# Side-chain swaps in a nanobody against TsaB

The target is bacterial TsaB, the type 1 dimerization subunit of the tRNA (adenosine(37)-N6)-threonylcarbamoyltransferase complex.

Target sequence: MKLYIDTSDGKKIIVGVDDEKFETEARKEKSQKLLPFIDELLKKQGKKIKDITEIEVNTGPGSYTGLRVGVSVANAIGWALDIPVNGKDIKKGDTVEIKYET

Starting nanobody, numbered sequentially along the chain: EVQLLESGGGEVQPGGSLRLSCAASGFTVSDYLMSWYRQAPGKQREWVSTILTDDLAFYAESVKGRFTISRDNAKNTLYLQMSSLRAEDTAVYYCAKANDVNEDPVEDFYSWGQGTLVTVKP

Predicted complex (target, then binder):
């Protein structure tokens, strides 16, 4: 199962599960909303975070604070599950970083 | 009624250790995604660590290797073991329970405790 995370827009969070995307409003408090949003989306599909086999995360351009939330969560899950994030092997120190260009 | 009661905060020297507790009532801790967050003076609330219903745990980069999240199902209590504490770890630490999200719009993703203050002296 592929997880997609996009927190680049200052007004919303986008989460994709395989080929289907979902969004929720998040003008503030993205750090408080992203993980429970992911968990609930997977739960509604009868799935769990541990079922993720790869992650894609939007690294920019966009809201810096929003991007930090998405990239931090993606790297943390990638490390914990030993799965690639944007094709990188997180446990070998290849973390995904924000590509900050405005 | 969901209640979360944090304890175990206090003053500690750099390099010291503390264990935070979050006693839960009104729900079973092992049935929900549980998190620790922290808020330093003048800063936004910051994610620290999360434990899932299957005991998978993950951490913010700033605390990885120093903090451990766990729970005791017999006591219905969430823990955060903190070691190698630094001045930048000074904050109010909050326990958070992920709420059930129904089909209707949901405004609150977490239920929160009152917080417990951790001060790491310079």
């Amino acid at each position: 199962m592929k997880l997609y995370i996009d927190t680049s827009d200052g007004k919303k969070i986008i989460v994709g599960v395989d080929d289907e995307k979902f969004e929720t409003e998040a003008r503030k408090e993205k750090s408080q909303k992203l993980l429970p949003f992911i968990d609930e989306l997977l739960k509604k599909q009868g799935k769990k975070i541990k079922d993720i086999t790869e992650i894609e995360v939007n690294t920019g351009p966009g809201s810096y604070t929003g991007l930090r939330v998405g990239v931090s969560v993606a790297n943390a899950i990638g490390w914990a599950l030993d799965i690639p994030v944007n094709g990188k092997d997180i446990k070998k120190g290849d973390t995904v970083e924000i590509k900050y260009e405005t | 009624e969901v209640q979360l009661l944090e304890s175990g905060g206090g003053e500690v020297q750099p390099g010291g250790s503390l264990r935070l507790s979050c006693a839960a009532s009104g729900f079973t801790v092992s049935d929900y995604l549980m998190s620790w967050y922290r808020q330093a003076p003048g800063k936004q609330r910051e994610w620290v660590s999360t434990i899932l219903t299957d005991d998978l745990a993950f951490y913010a980069e700033s605390v990885k290797g120093r903090f451990t999240i766990s729970r005791d199902n017999a006591k219905n209590t969430l823990y955060l073991q903190m070691s190698s504490l630094r001045a930048e770890d000074t904050a109010v630490y909050y326990c958070a329970k992920a709420n059930d999200v129904n089909e209707d719009p949901v405004e609150d993703f977490y239920s929160w405790g009152q917080g417990t203050l951790v001060t790491v002296k310079p």

All structures and binding effects here are computed predictions that await experimental testing.

## 1. Phenylalanine 58 to tryptophan

Computationally, the binder carrying tryptophan at CDR2 position 58 compares very unfavorably with the starting design. Phe58 rests on a hydrophobic patch formed by the target's Leu35, Ala76, Ile77 and Ala80. With tryptophan, no reliable binding mode emerges, suggesting that the double ring is too bulky for this site.

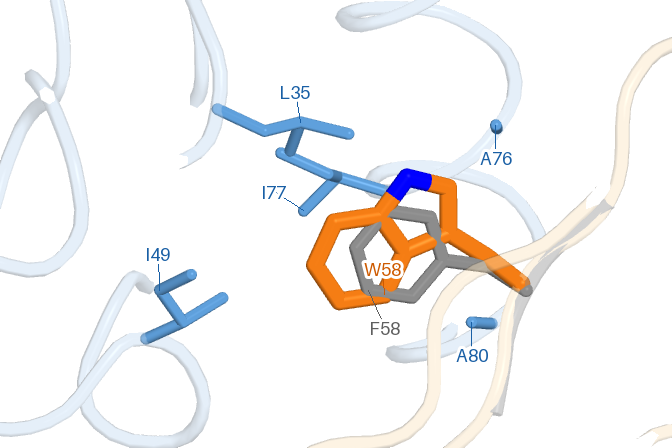
Phenylalanine 58 (gray) to tryptophan (orange), overlaid on the earlier pose, with target Leu35, Ala76, Ile77 and Ala80 in blue. The close-ups each come from a single predicted structure, whose polar contacts are dashed; the discussion ignores those that don't recur across predictions.

## 2. Tyrosine 110 to phenylalanine

The Phe110 variant is predicted to be a much weaker binder than the starting design. In CDR3, Tyr110 lies against target Gln32 and Pro36, and without its hydroxyl the binder cannot be placed with confidence. The polar tip may suit the neighborhood of the glutamine, although no specific hydrogen bond explains the loss.

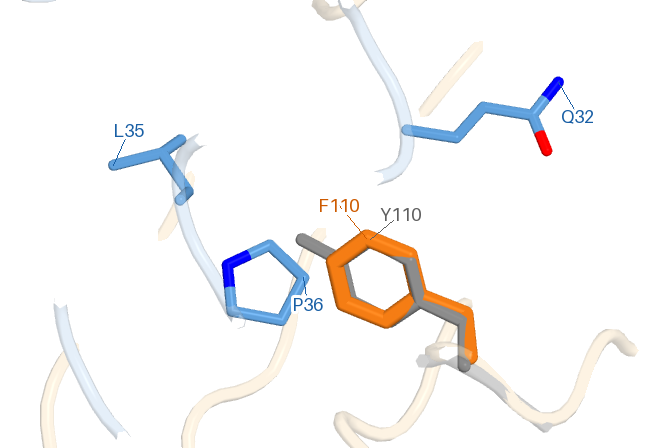
Tyrosine 110 to phenylalanine, overlaid on the earlier pose beside target Gln32, Leu35 and Pro36.

## 3. Leucine 52 to phenylalanine

This CDR2 swap greatly boosts predicted affinity. Leu52 contacts only Ile49 of the target, whereas Phe52 also reaches Leu35 and Asp39, and the binder's Leu56 gains contact with target Ile49. The broader ring probably fills space that leucine leaves empty. This design becomes the current lead.

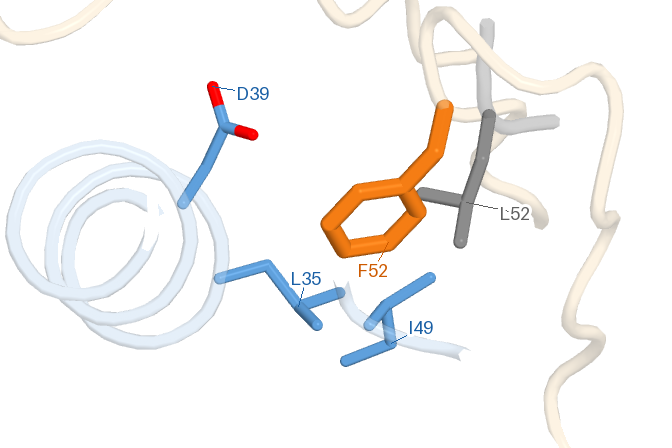
Leucine 52 to phenylalanine, with target Leu35, Asp39 and Ile49.

## 4. Phenylalanine 109 to leucine

In the calculations, the binder carrying Leu109 in CDR3 compares unfavorably with the current lead. Phe109 meets target Lys33, Pro36 and Phe37, while leucine keeps only the first two, perhaps because it offers less flat surface. Elsewhere, binder Asp54 gains contact with target Lys50, and binder Lys64 leaves target Trp79.

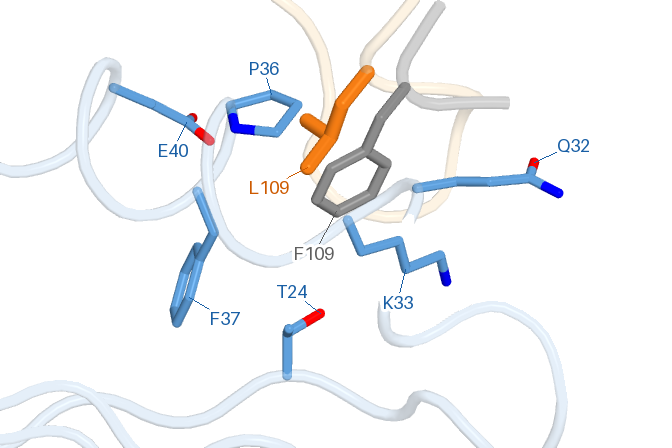
Phenylalanine 109 to leucine, with target Lys33, Pro36 and Phe37.

## 5. Valine 101 to asparagine, proline 105 to arginine, valine 106 to tyrosine

Set against the current lead, this triple CDR3 variant is a stronger predicted binder. Val101 sits against target Glu40, which Asn101 only grazes. Positions 105 and 106 previously had no lasting contact; now Arg105 brushes target Glu25 and Tyr106 brushes target Lys33.

Farther away, binder Asp54 gains a backbone hydrogen bond to target Lys50, while the binder's Phe58 and Phe109 shift their packing. A more polar loop may suit this charged surface, but no single swap can be credited. All three carry forward in the new lead.

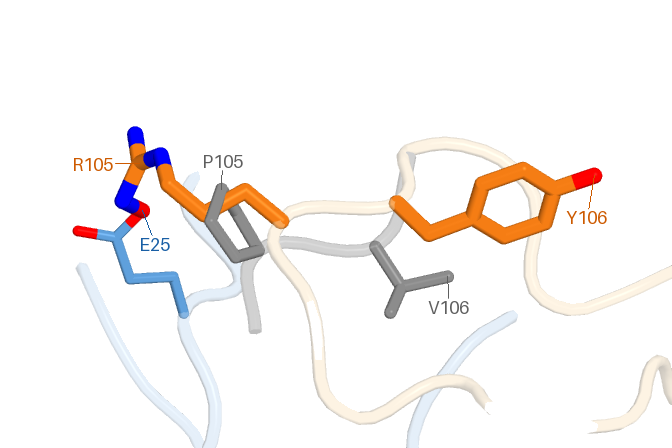
Proline 105 to arginine and valine 106 to tyrosine, with target Glu25.

## 6. Tyrosine 110 to leucine

Leucine at 110 severely compromises modelled affinity. It still touches target Gln32 and Pro36, but among other rearrangements, binder Glu103 loses its salt bridge to target Lys44. Together with the phenylalanine result, this suggests that tyrosine's ring and hydroxyl are needed as a unit.

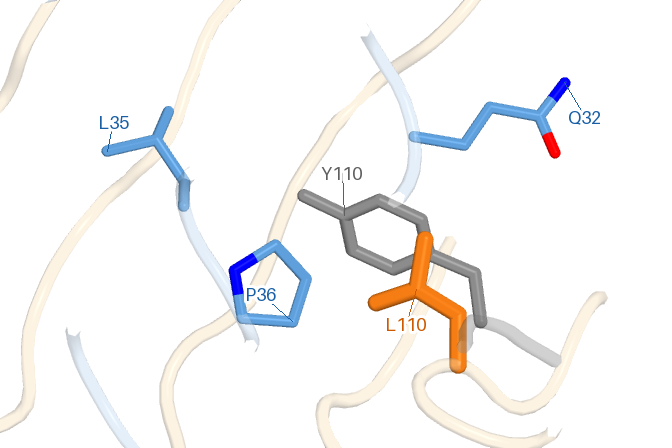
Tyrosine 110 to leucine, with target Gln32, Leu35 and Pro36.

## 7. Aspartate 54 to glutamine

Computationally, the binder carrying Gln54 in CDR2 binds less well than the current lead. Both residues lie against target Lys48 and Lys50, but glutamine loses the backbone-mediated hydrogen bonds that Asp54 shares with the latter. A short, negatively charged side chain plausibly fits better beside these lysines.

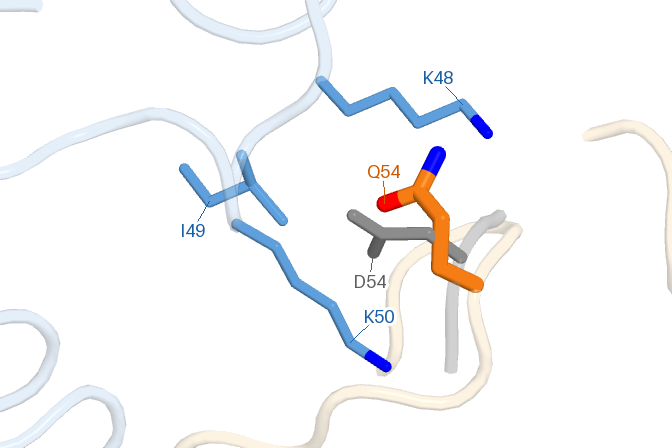
Aspartate 54 to glutamine, with target Lys48, Ile49 and Lys50.

## 8. Phenylalanine 52 to tyrosine

The Tyr52 variant is expected to bind far more weakly than the current lead. Phe52 nestles among target Leu35, Asp39 and Ile49, whereas tyrosine yields no dependable model of the complex. Its hydroxyl may crowd the site or be buried without a suitable partner.

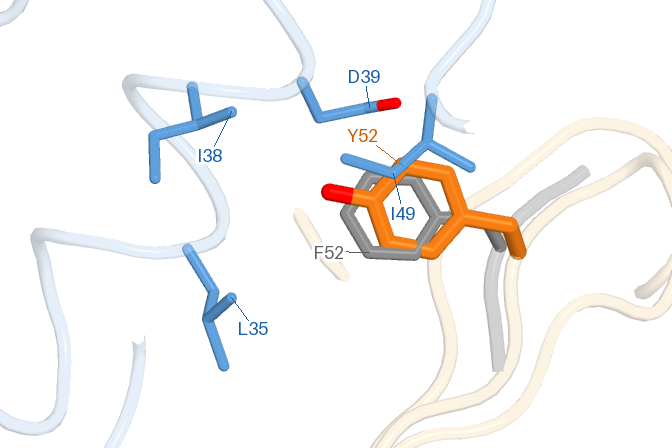
Phenylalanine 52 to tyrosine, overlaid on the earlier pose beside target Leu35, Ile38, Asp39 and Ile49.

## 9. Threonine 50 to valine, leucine 56 to threonine, phenylalanine 58 to tyrosine

Together, these CDR2 swaps leave predicted affinity about the same. Val50, similar in shape to threonine, stays on target Leu35. Thr56 keeps target Lys50 but gives up Ile49, Ala80 and Leu81. Tyr58 picks up those same residues while leaving target Leu35 and Ala76, so gains may offset losses. The current lead is retained.

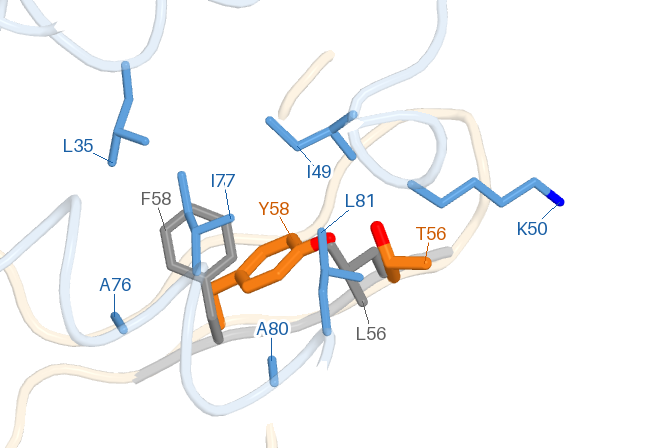
Phenylalanine 58 to tyrosine and leucine 56 to threonine, with target Ile49, Lys50, Ile77, Ala80 and Leu81.

## 10. Threonine 50 to alanine, leucine 56 to valine, phenylalanine 58 to tyrosine

The binder carrying these swaps is computed to bind far less well than the current lead. Ala50 scarcely reaches target Leu35, Val56 loses target Lys50 and Ala80, and Tyr58 again leaves target Leu35. Since the previous design also has Tyr58, the difference points to position 50, 56 or both, possibly through thinner packing on the hydrophobic patch.

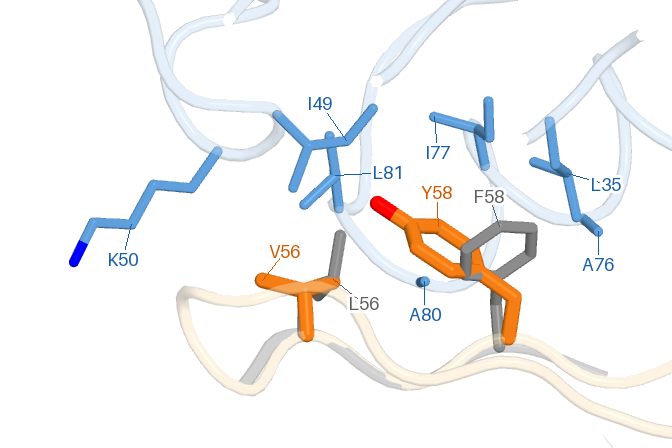
Phenylalanine 58 to tyrosine and leucine 56 to valine, with target Leu35, Ile49, Ala76, Ala80 and Leu81.

## 11. Asparagine 101 to lysine

Lysine at 101 compromises predicted affinity. It makes fuller contact with target Glu40 than asparagine does, yet forms no salt bridge despite the opposite charges. Binder Asp54 meanwhile loses packing and a backbone hydrogen bond with target Lys50, which may outweigh the local gain.

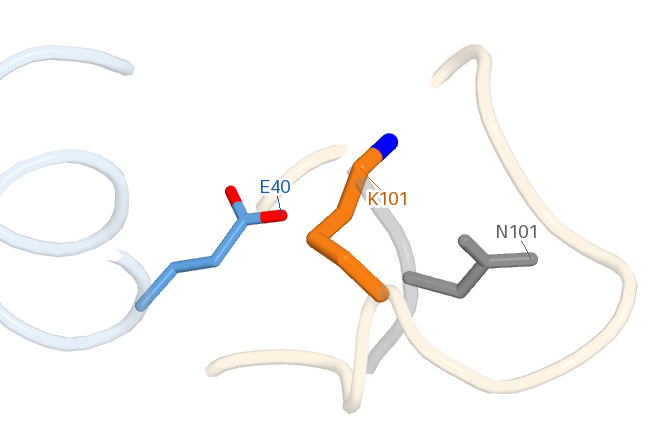
Asparagine 101 to lysine, with target Glu40.

## 12. Phenylalanine 109 to leucine, in the altered CDR3

Computationally, the binder carrying Leu109 alongside Asn101, Arg105 and Tyr106 compares very unfavorably with the current lead. Either side chain contacts target Lys33 and Pro36, so local contacts do not explain the drop. Indirect losses, including binder Asp54's backbone hydrogen bond to target Lys50, may contribute.

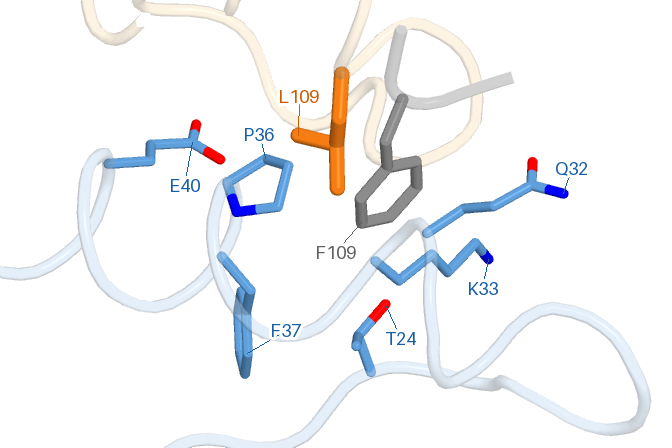
Phenylalanine 109 to leucine, with target Thr24, Lys33, Pro36 and Phe37.

## 13. Phenylalanine 58 to glutamate

Set against the current lead, the Glu58 variant is a far weaker predicted binder. Phe58 covers target Leu35, Ala76 and Ile77, and with glutamate no convincing complex is found. The likely cost is stripping water from a carboxylate to place it on a nonpolar surface.

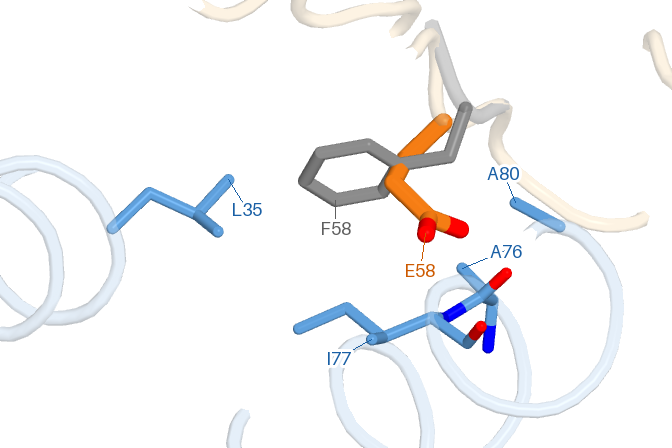
Phenylalanine 58 to glutamate, overlaid on the earlier pose beside target Leu35, Ala76, Ile77 and Ala80.

## 14. Asparagine 102 to glycine

This CDR3 swap lowers modelled affinity. The backbone of Asn102 hydrogen-bonds to target Glu40, whereas Gly102 holds no stable contact, and the binder's neighboring Glu103 loses its salt bridge to target Lys44. Glycine's flexibility may loosen the loop, showing how a side chain can matter even when the backbone makes the contact.

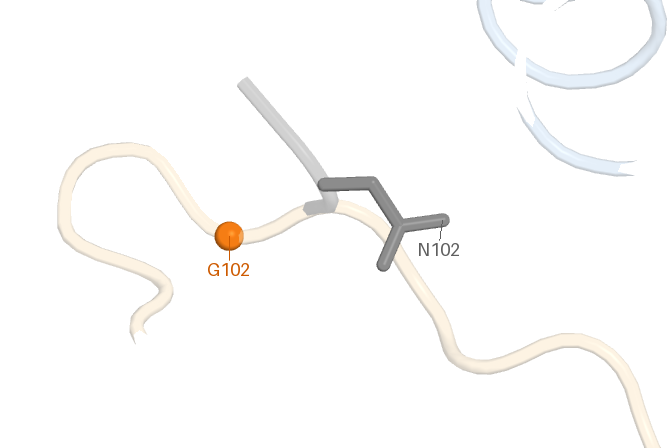
Asparagine 102 to glycine, with the earlier binder overlaid on the new pose and no target residue near enough to draw.

## 15. Phenylalanine 58 to leucine

In the calculations, the binder carrying Leu58 compares favorably with the current lead. Leucine touches the same target residues as phenylalanine, Leu35, Ala76 and Ile77, so contacts alone do not account for the gain. A compact, branched hydrophobe may settle more easily against these helices. This design becomes the current lead.

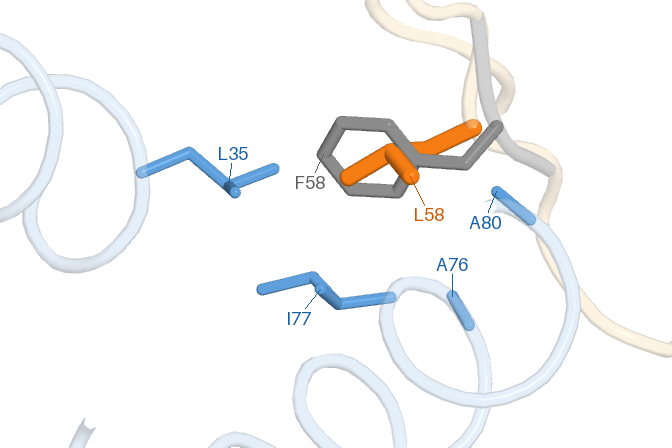
Phenylalanine 58 to leucine, with target Leu35, Ala76, Ile77 and Ala80.

## 16. Alanine 98 to methionine

The Met98 variant is predicted to be a weaker binder than the current lead. In CDR3, Ala98 only skims target Pro36, while methionine presses on Pro36, Asp39 and Glu40. However, binder Asp54 loses target Lys48, and binder Phe109 loses target Thr24. Nonpolar bulk beside acidic residues may gain little while displacing better contacts.

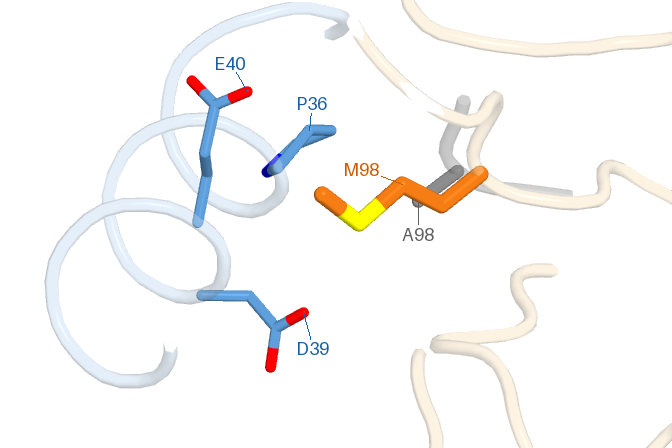
Alanine 98 to methionine, with target Pro36, Asp39 and Glu40.

## 17. Aspartate 54 to glutamate, asparagine 102 to aspartate, phenylalanine 109 to leucine

Together, these swaps sharply reduce predicted affinity. Glu54 keeps the charge but moves its side-chain hydrogen bond from the backbone of target Lys50 to that of Ile49. Asp102 loses the bond to target Glu40, perhaps through repulsion, and Leu109 loses target Thr24. Leu109 is unfavorable alone in earlier designs, but the individual costs here cannot be separated.

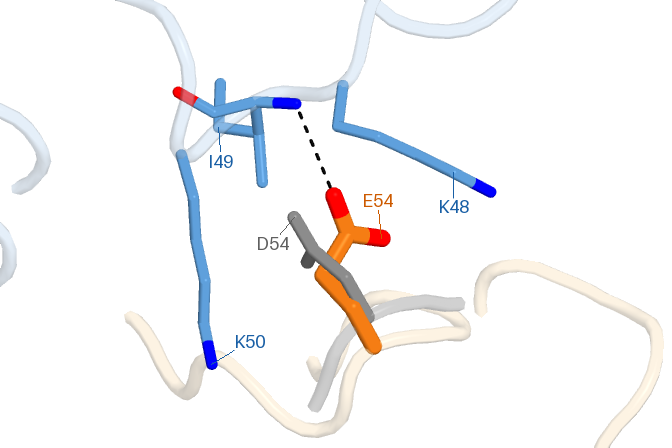
Aspartate 54 to glutamate, with target Lys48, Ile49 and Lys50.

## What the target wants from a binder

Design 15 is the best overall, with far stronger predicted binding than the start and a confidently modelled interface. It carries Phe52, Leu58, Asn101, Arg105 and Tyr106.

Its sequence: EVQLLESGGGEVQPGGSLRLSCAASGFTVSDYLMSWYRQAPGKQREWVSTIFTDDLALYAESVKGRFTISRDNAKNTLYLQMSSLRAEDTAVYYCAKANDNNEDRYEDFYSWGQGTLVTVKP

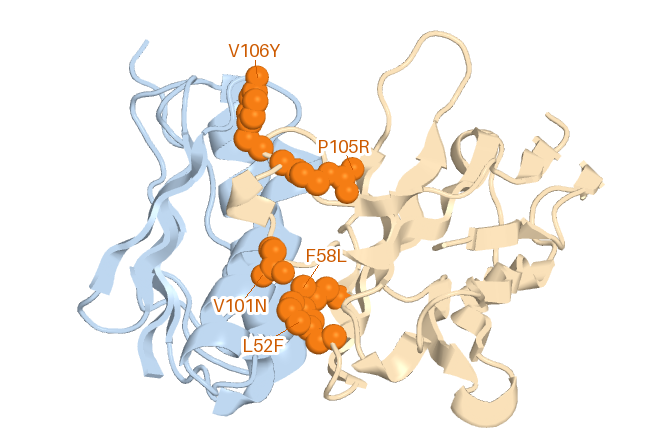
The whole final complex, with the target pale blue, the binder pale orange and side chains that differ from the start as orange spheres.

The predictions favor closely fitted hydrophobes in CDR2, covering the target's Leu35, Ile49 and the helical face from Ala76 to Leu81. Phenylalanine does best at 52 and leucine at 58, supported by the binder's Thr50 and Leu56. At the edge of this patch, aspartate at 54 suits target Lys48 and Lys50.

In CDR3, they favor Phe109 and Tyr110 around target Pro36, a small residue at 98, and Asn102 near target Glu40, with binder Glu103 pairing with target Lys44. The binder's Asn101, Arg105 and Tyr106 are favored as a group. Its framework residues Tyr37, Trp47, Lys64 and Trp112 also make contact, but their preferences are untested.

The predictions argue against tryptophan or negative charge at 58, a hydroxyl on the ring at 52, leucine at 109, and leucine or phenylalanine at 110. They also disfavor glutamine at 54, methionine at 98, lysine at 101 and glycine at 102. Across this surface, shape and chemical fit appear to matter more than simply adding contacts.